# Mutating an antibody against an Acinetobacter AraC family regulator

The surface covered by this antibody Fv was made mostly of β-strands and loops, with aromatic side chains lying among acidic ones. It belonged to an AraC family transcriptional regulator from Acinetobacter.

Target sequence: MAVAHTNVLDLLGKQVSFLYILKHESKEYSFDYSGVITHIVVSLSGSVKIAIDDGDFYSLEELREFTIDSEKTD

Starting antibody: VH: QVQLQQSGPELVRPGASVKISCKASGYDFEVHPMNWVKQRPGQGLEWIGWIMAYRSRIKYNEKFKGKATLTVDKSSSTAFMQLSSLTSEDSAVYFCATADSSGAYYWGQGTTVTVSS VL: DIVMTQAAFSNPVTLGTSASISCRSSKSLRLRNNSYDLYWYLQRPGQSPQLLIYRGSTRASGVPDRFSGSGSGTDFALRISRVEAEDVGVYYCGQDRSLSLTFGTGTKLELK

Folding the sequences together gives this model.
Amino acid sequence: MAVAHTNVLDLLGKQVSFLYILKHESKEYSFDYSGVITHIVVSLSGSVKIAIDDGDFYSLEELREFTIDSEKTD
Amino acid sequence: QVQLQQSGPELVRPGASVKISCKASGYDFEVHPMNWVKQRPGQGLEWIGWIMAYRSRIKYNEKFKGKATLTVDKSSSTAFMQLSSLTSEDSAVYFCATADSSGAYYWGQGTTVTVSS
Amino acid sequence: DIVMTQAAFSNPVTLGTSASISCRSSKSLRLRNNSYDLYWYLQRPGQSPQLLIYRGSTRASGVPDRFSGSGSGTDFALRISRVEAEDVGVYYCGQDRSLSLTFGTGTKLELK
Repeated sequence: MAVAHTNVLDLLGKQVSFLYILKHESKEYSFDYSGVITHIVVSLSGSVKIAIDDGDFYSLEELREFTIDSEKTD
Repeated sequence: QVQLQQSGPELVRPGASVKISCKASGYDFEVHPMNWVKQRPGQGLEWIGWIMAYRSRIKYNEKFKGKATLTVDKSSSTAFMQLSSLTSEDSAVYFCATADSSGAYYWGQGTTVTVSS
Repeated sequence: DIVMTQAAFSNPVTLGTSASISCRSSKSLRLRNNSYDLYWYLQRPGQSPQLLIYRGSTRASGVPDRFSGSGSGTDFALRISRVEAEDVGVYYCGQDRSLSLTFGTGTKLELK
């Protein structure tokens, strides 16, 4: 991604929101989620997965309209 | 039309376990989370967790980890909640609830669990 | 988690007049379509919660138009015009913006 030189770990602790896109049996579902990034996994291929609020991991490729809220937990 | 039918009332002894069910119809059960909510007599609504059959996704309220276990059976469109090591604090009405694609929520009729010493 | 705050009691109202019930969230519930991930429920004794309003202001099927939801950001209200006896009960606000579903503690609607 264009910000590959930006440390992706800087996302830890950020409040974010995004759309999770789920496709099942020829229908598309979207879920508007918000939370604090608690985990990040970066593979050797460069793919990134994130988890919010100690939840499941989502690939950034499954997400749309990813937004970082300037609001901090403090 | 979304409908949620819960299993009948349970009278159980302290220390036992109970498993209650919520049979769903009228929507795509697999891709919509099923929530479970506790309400003690005269008290408010307390979220226990949700389970989504799609990719076996689950989220628990930390307060209920170790107390509640959520499962689903896709073939029967039924969600289950097991409560373990029952005490009087577990005496409550338990609801299942789910949202459709528009975001509207539907609730089961509730299952009363009574733990008597 | 997002905390939902409600007063335990509404101001008592006379039948046929208006009532307003407030709810405040600890974080913004704004969705991308400029609506809100905010729900209103009525629970009458011995019954399941009945959905009144979802997405902040959309009435659920079968809910009379004398119920309306409003608010923005973190401050929300349910307005009941021309209160009827069947409107007595406990009103809950709820949200599912986060990965959790949380509720206010409920506001009891009282008649004079």

Structures and changes in binding were all computed, with nothing measured in the lab. Numbering runs sequentially along each chain.

Initially, the heavy chain lay against target L22, H24, Y29, F31 and Y58, while the light chain reached target D32, Y33, S34 and E65. Each variant was built on the working design, the best one so far, and compared with it.

## Heavy-chain E to D at position 30, M to H at 52, Y to F at 54; light-chain S to P at 98

The variant bearing these mutations was predicted to engage the target less tightly than the starting design, and was dropped. Heavy-chain E30 had hydrogen-bonded to target H24, while M52 and Y54 had rested on target F31 and L22. No reliable pose emerged to explain the decline.

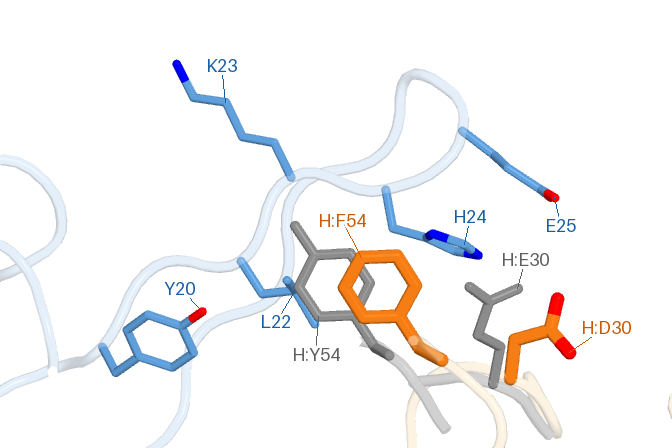
Heavy-chain Y to F at 54 and E to D at 30 near target L22 and H24, with old side chains gray, new ones orange and target residues blue. Dashes in these pictures mark polar contacts in a single prediction; only those that persist from model to model count as bonds in the text.

## Heavy-chain S to E at position 101; light-chain S to N at 98

With this pair, the antibody was expected to bind more avidly, and it became the working design. Both serines had only grazed the target. Heavy-chain E101 now lay against target Y29, while light-chain N98 met target Y33 and hydrogen-bonded to the S34 backbone. Their longer reach plausibly outweighed a lost salt bridge between light-chain R97 and target D32.

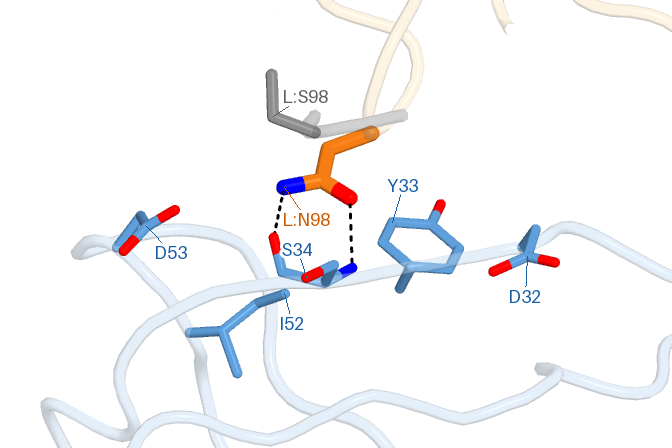
Light-chain S to N at 98 beside target Y33 and S34.

## Heavy-chain D to P at position 28, I to T at 58, Y to F at 105; light-chain R to N at 97

Predicted affinity following these mutations turned out far lower, so none was kept. Heavy-chain D28 had hydrogen-bonded to target Y29, and the other three residues had made little or no contact. Without a dependable pose, the cause remained open.

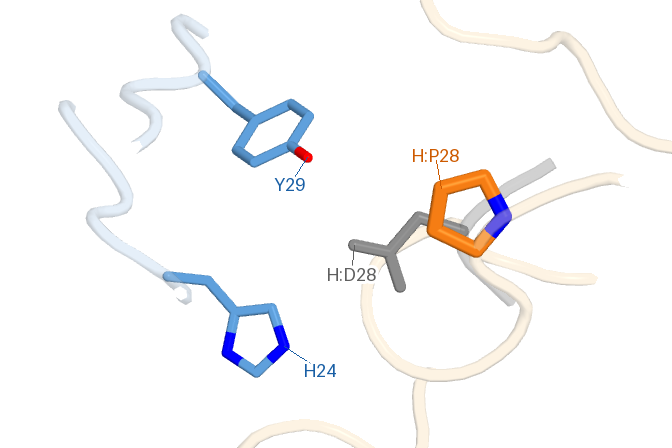
Heavy-chain D to P at 28, overlaid on the earlier pose near target H24 and Y29.

## Heavy-chain D to E at position 28, Y to R at 54; light-chain R to L at 32

This set seemed to leave modelled affinity much lower, and was discarded. Leucine could not reproduce the salt bridges from light-chain R32 to target D32 and E65, and heavy-chain R54 put a charge where tyrosine had met target L22. The pose was too uncertain to confirm either explanation.

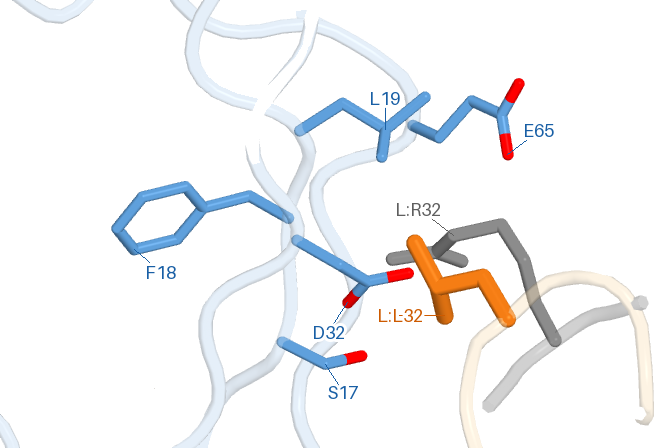
Light-chain R to L at 32, overlaid on the earlier pose near target D32 and E65.

## Heavy-chain D to P at position 28, H to F at 32, Y to L at 54; light-chain R to H at 97

This variant was predicted to engage the target more tightly than the working design, and replaced it. Heavy-chain P28 rested on target Y29 and removed a negative charge near target E25. Heavy-chain F32 spanned target Y29 and F31, and L54 covered target L22 and H24. Light-chain H97 hydrogen-bonded to the target's S34 backbone.

Broader nonpolar contact probably helped. The same proline had appeared in a much weaker variant, a reminder that grouped mutations are judged together.

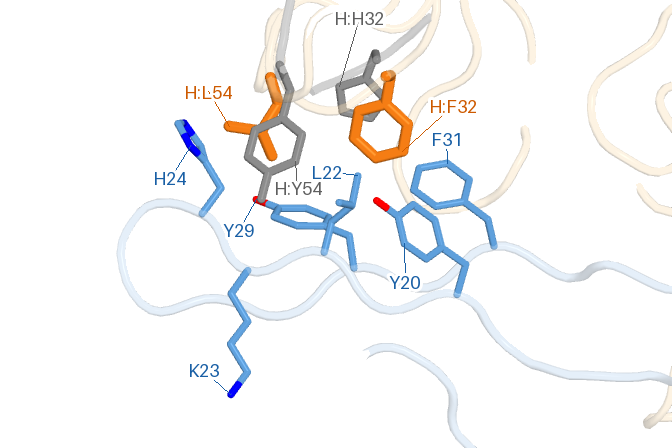
Heavy-chain Y to L at 54 and H to F at 32 by target L22, H24, Y29 and F31.

## Heavy-chain P to D at position 33, R to K at 57; light-chain R to P at 32, N to F at 98

With these mutations, the antibody was expected to bind far less avidly, and they were set aside. Heavy-chain R57, light-chain R32 and light-chain N98 had hydrogen-bonded to the target backbone at F57, E65 and S34, respectively. Proline and phenylalanine side chains cannot make such bonds, though no trustworthy pose showed what happened.

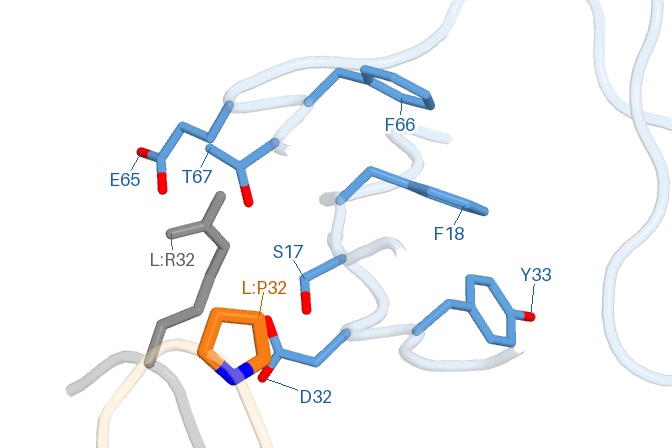
Light-chain R to P at 32 near target E65 and T67.

## Heavy-chain F to L at position 32; light-chain L to R at 31, L to V at 99

Computed affinity following this trio fell sharply, and the working design stayed. Light-chain R31 gained a salt bridge to target D32. However, heavy-chain L32 no longer reached target Y29, light-chain V99 lost target F31 and Y33, and a salt bridge from heavy-chain E101 to target K27 disappeared. The new charge pair apparently could not compensate.

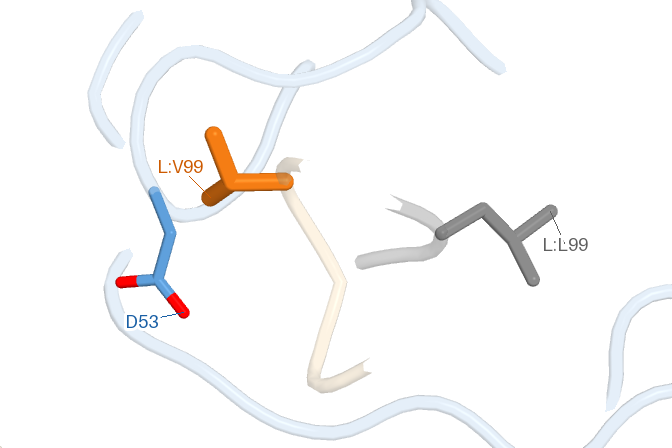
Light-chain L to V at 99 near target D53, with the old antibody overlaid on the new pose.

## Heavy-chain P to L at position 28, R to N at 55, R to K at 57; light-chain L to Y at 31

These mutations appeared to leave predicted affinity lower, and were not retained. Heavy-chain L28 and light-chain Y31 preserved the existing contacts, but heavy-chain N55 lost target L22 and E62. Heavy-chain K57 kept its charge yet gave up hydrogen bonds to target F57 and Y58, suggesting that arginine's broad, flat tip mattered.

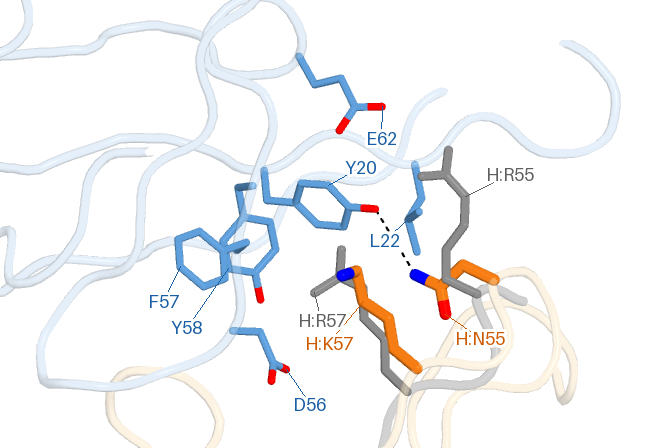
Heavy-chain R to K at 57 and R to N at 55 near target Y20, L22, Y58 and E62.

## Heavy-chain E to N at position 30, R to I at 57, I to Y at 58; light-chain L to W at 99

This variant was modelled as engaging the target far less tightly than the working design, which remained. Heavy-chain I57 lost all of arginine's contacts, N30 only brushed target H24, and Y58 added nothing. Despite its size, light-chain W99 kept target F31 but lost Y33.

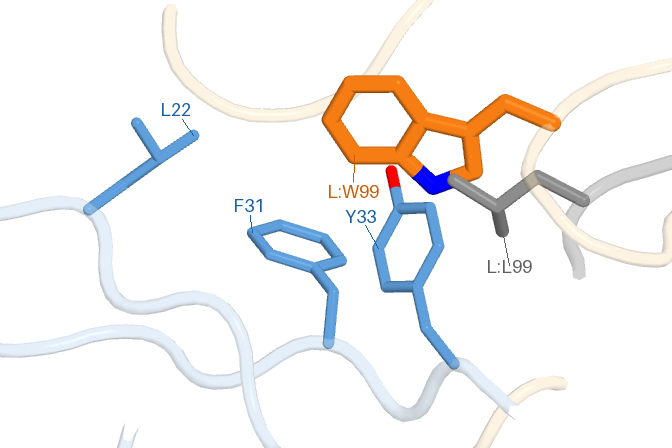
Light-chain L to W at 99 near target F31 and Y33.

## Heavy-chain P to S at position 33, M to R at 52; light-chain R to G at 32, N to S at 98

With this set, the antibody was expected to bind much less avidly, and it was dropped. Heavy-chain R52 still touched target L22, but the pose shifted. Light-chain G32 lost the hydrogen bonds to target E65 and T67, and S98 let go of target Y33 and S34. Shorter, more flexible loop residues may have loosened the fit.

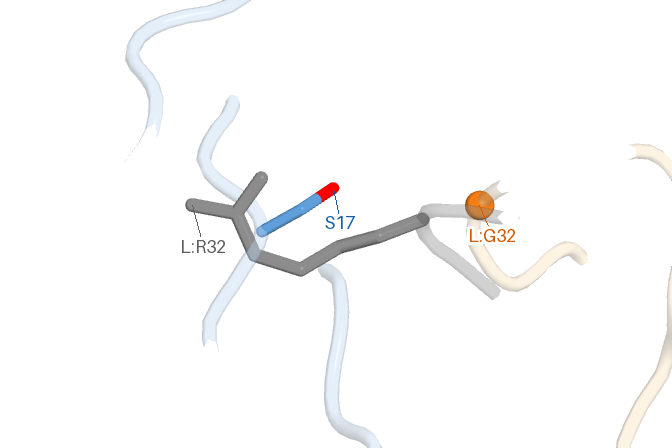
Light-chain R to G at 32 near target S17, with the old antibody overlaid on the new pose.

## Heavy-chain R to L at position 55, A to P at 99, G to Y at 103

Predicted affinity following these mutations turned out higher, and all three entered the working design. Heavy-chain L55 gave up a salt bridge to target E62 but settled against target Y20 and L22, a suitably nonpolar patch. Where glycine had made no contact, heavy-chain Y103 met target F31 and hydrogen-bonded to the S30 backbone. Heavy-chain P99 stayed off the target but may have stiffened CDR-H3. Elsewhere, light-chain R55 gained a salt bridge to target D32.

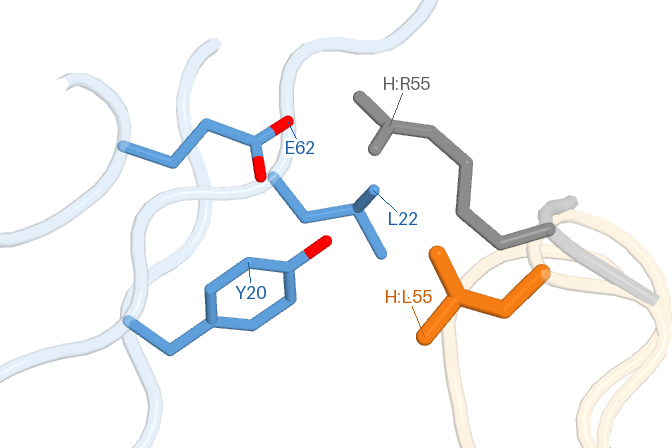
Heavy-chain R to L at 55 near target Y20, L22 and E62.

## Heavy-chain F to I at position 32, P to G at 33; light-chain N to D at 98

This combination seemed to leave computed affinity far lower, and was discarded. None of the new residues held a steady contact, so heavy-chain position 32 lost target Y29 and F31, and light-chain position 98 lost target Y33 and S34. Unlike asparagine, charged aspartate cannot donate a side-chain hydrogen bond, which may have contributed.

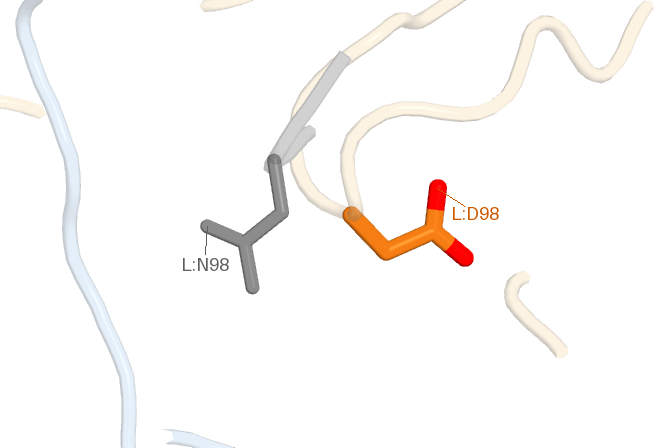
Light-chain N to D at 98, with the old antibody overlaid on the new pose and no target residue close enough to draw.

## Heavy-chain E to D at position 101; light-chain R to D at 55, L to F at 99

This variant was predicted to engage the target less tightly than the working design, and was not kept. The shorter heavy-chain D101 lost the salt bridge to target K27, and reversing the charge at light-chain 55 broke the one to target D32. Light-chain F99 added contact with target Y33, apparently too little to compensate.

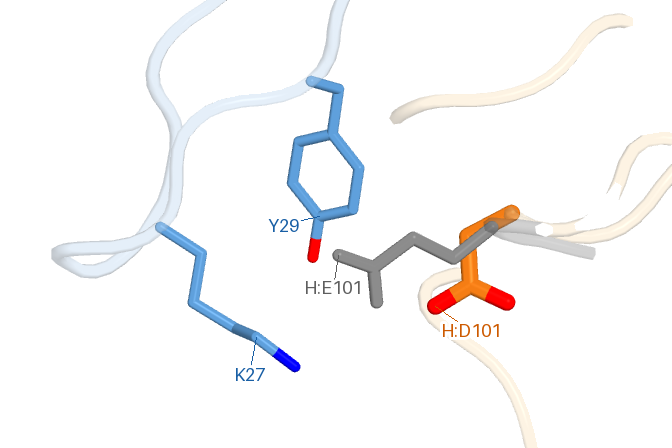
Heavy-chain E to D at 101 near target K27 and Y29.

## Heavy-chain Y to V at position 103; light-chain L to M at 99

With this pair, the antibody was expected to bind less avidly, so the working design stood. Light-chain M99 kept target F31 and added Y33, whereas heavy-chain V103 lost both target S30 and F31. The missing ring was the likelier cause.

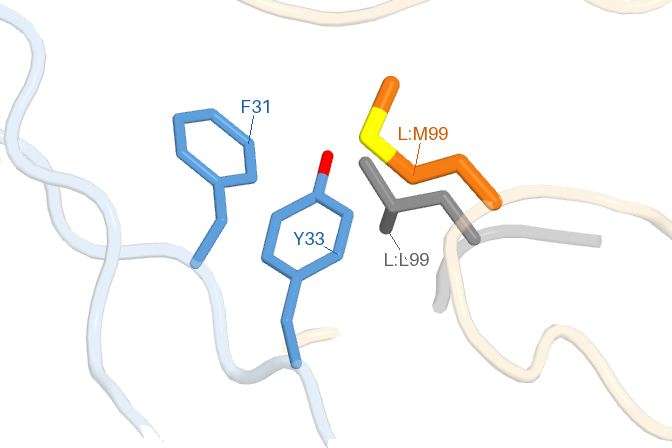
Light-chain L to M at 99 beside target F31 and Y33.

## Heavy-chain Y to F at position 103; light-chain R to N at 32

Predicted affinity following these mutations was essentially unchanged, and neither was adopted. Heavy-chain F103 still met target F31 without the hydrogen bond to target S30, suggesting that the ring mattered more than the hydroxyl. Light-chain N32 lost its contacts with target E65, so that salt bridge appeared dispensable here.

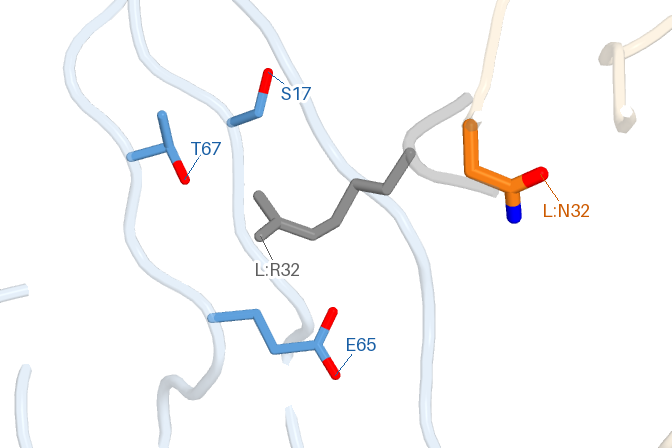
Light-chain R to N at 32 near target S17, E65 and T67.

## The final design and what the predictions favor

The best design carried heavy-chain P28, F32, L54, L55, P99, E101 and Y103, with light-chain H97 and N98. It was predicted to bind far better than the start, with moderate confidence in its interface.

Final antibody: VH: QVQLQQSGPELVRPGASVKISCKASGYPFEVFPMNWVKQRPGQGLEWIGWIMALLSRIKYNEKFKGKATLTVDKSSSTAFMQLSSLTSEDSAVYFCATPDESYAYYWGQGTTVTVSS VL: DIVMTQAAFSNPVTLGTSASISCRSSKSLRLRNNSYDLYWYLQRPGQSPQLLIYRGSTRASGVPDRFSGSGSGTDFALRISRVEAEDVGVYYCGQDHNLSLTFGTGTKLELK

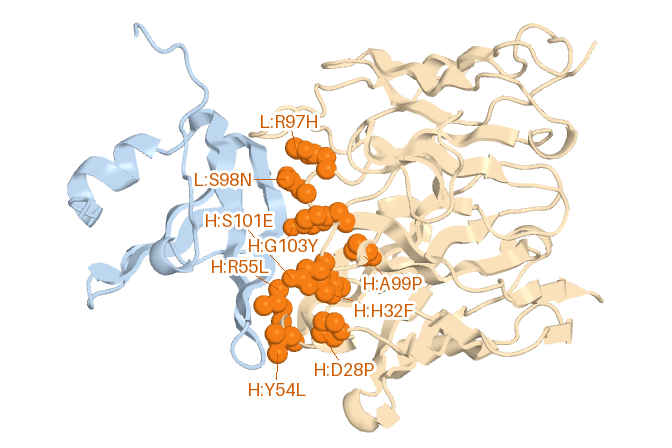
The final complex, with the target pale blue, the antibody pale orange and mutated side chains as orange spheres.

Although no mutation was tested alone, the predictions favored nonpolar cover for the target's strands: aromatic rings at heavy-chain 32 and 103 against target Y29 and F31, leucines at heavy-chain 54 and 55 over target Y20, L22 and H24, and leucine at light-chain 99 on target F31.

Around that core, they favored polar side chains with the right reach. Heavy-chain R57 met target D56, F57 and Y58, heavy-chain E101 paired with target K27, and light-chain R55 paired with target D32. Light-chain H97 and N98 held the target's S34 backbone.

The changes to avoid were those seen only in variants predicted to be weaker: removing the rings at heavy-chain 32 or 103, shortening heavy-chain E101, reversing the charge of light-chain R55, or replacing heavy-chain P33, heavy-chain R57, light-chain N98 or light-chain L99.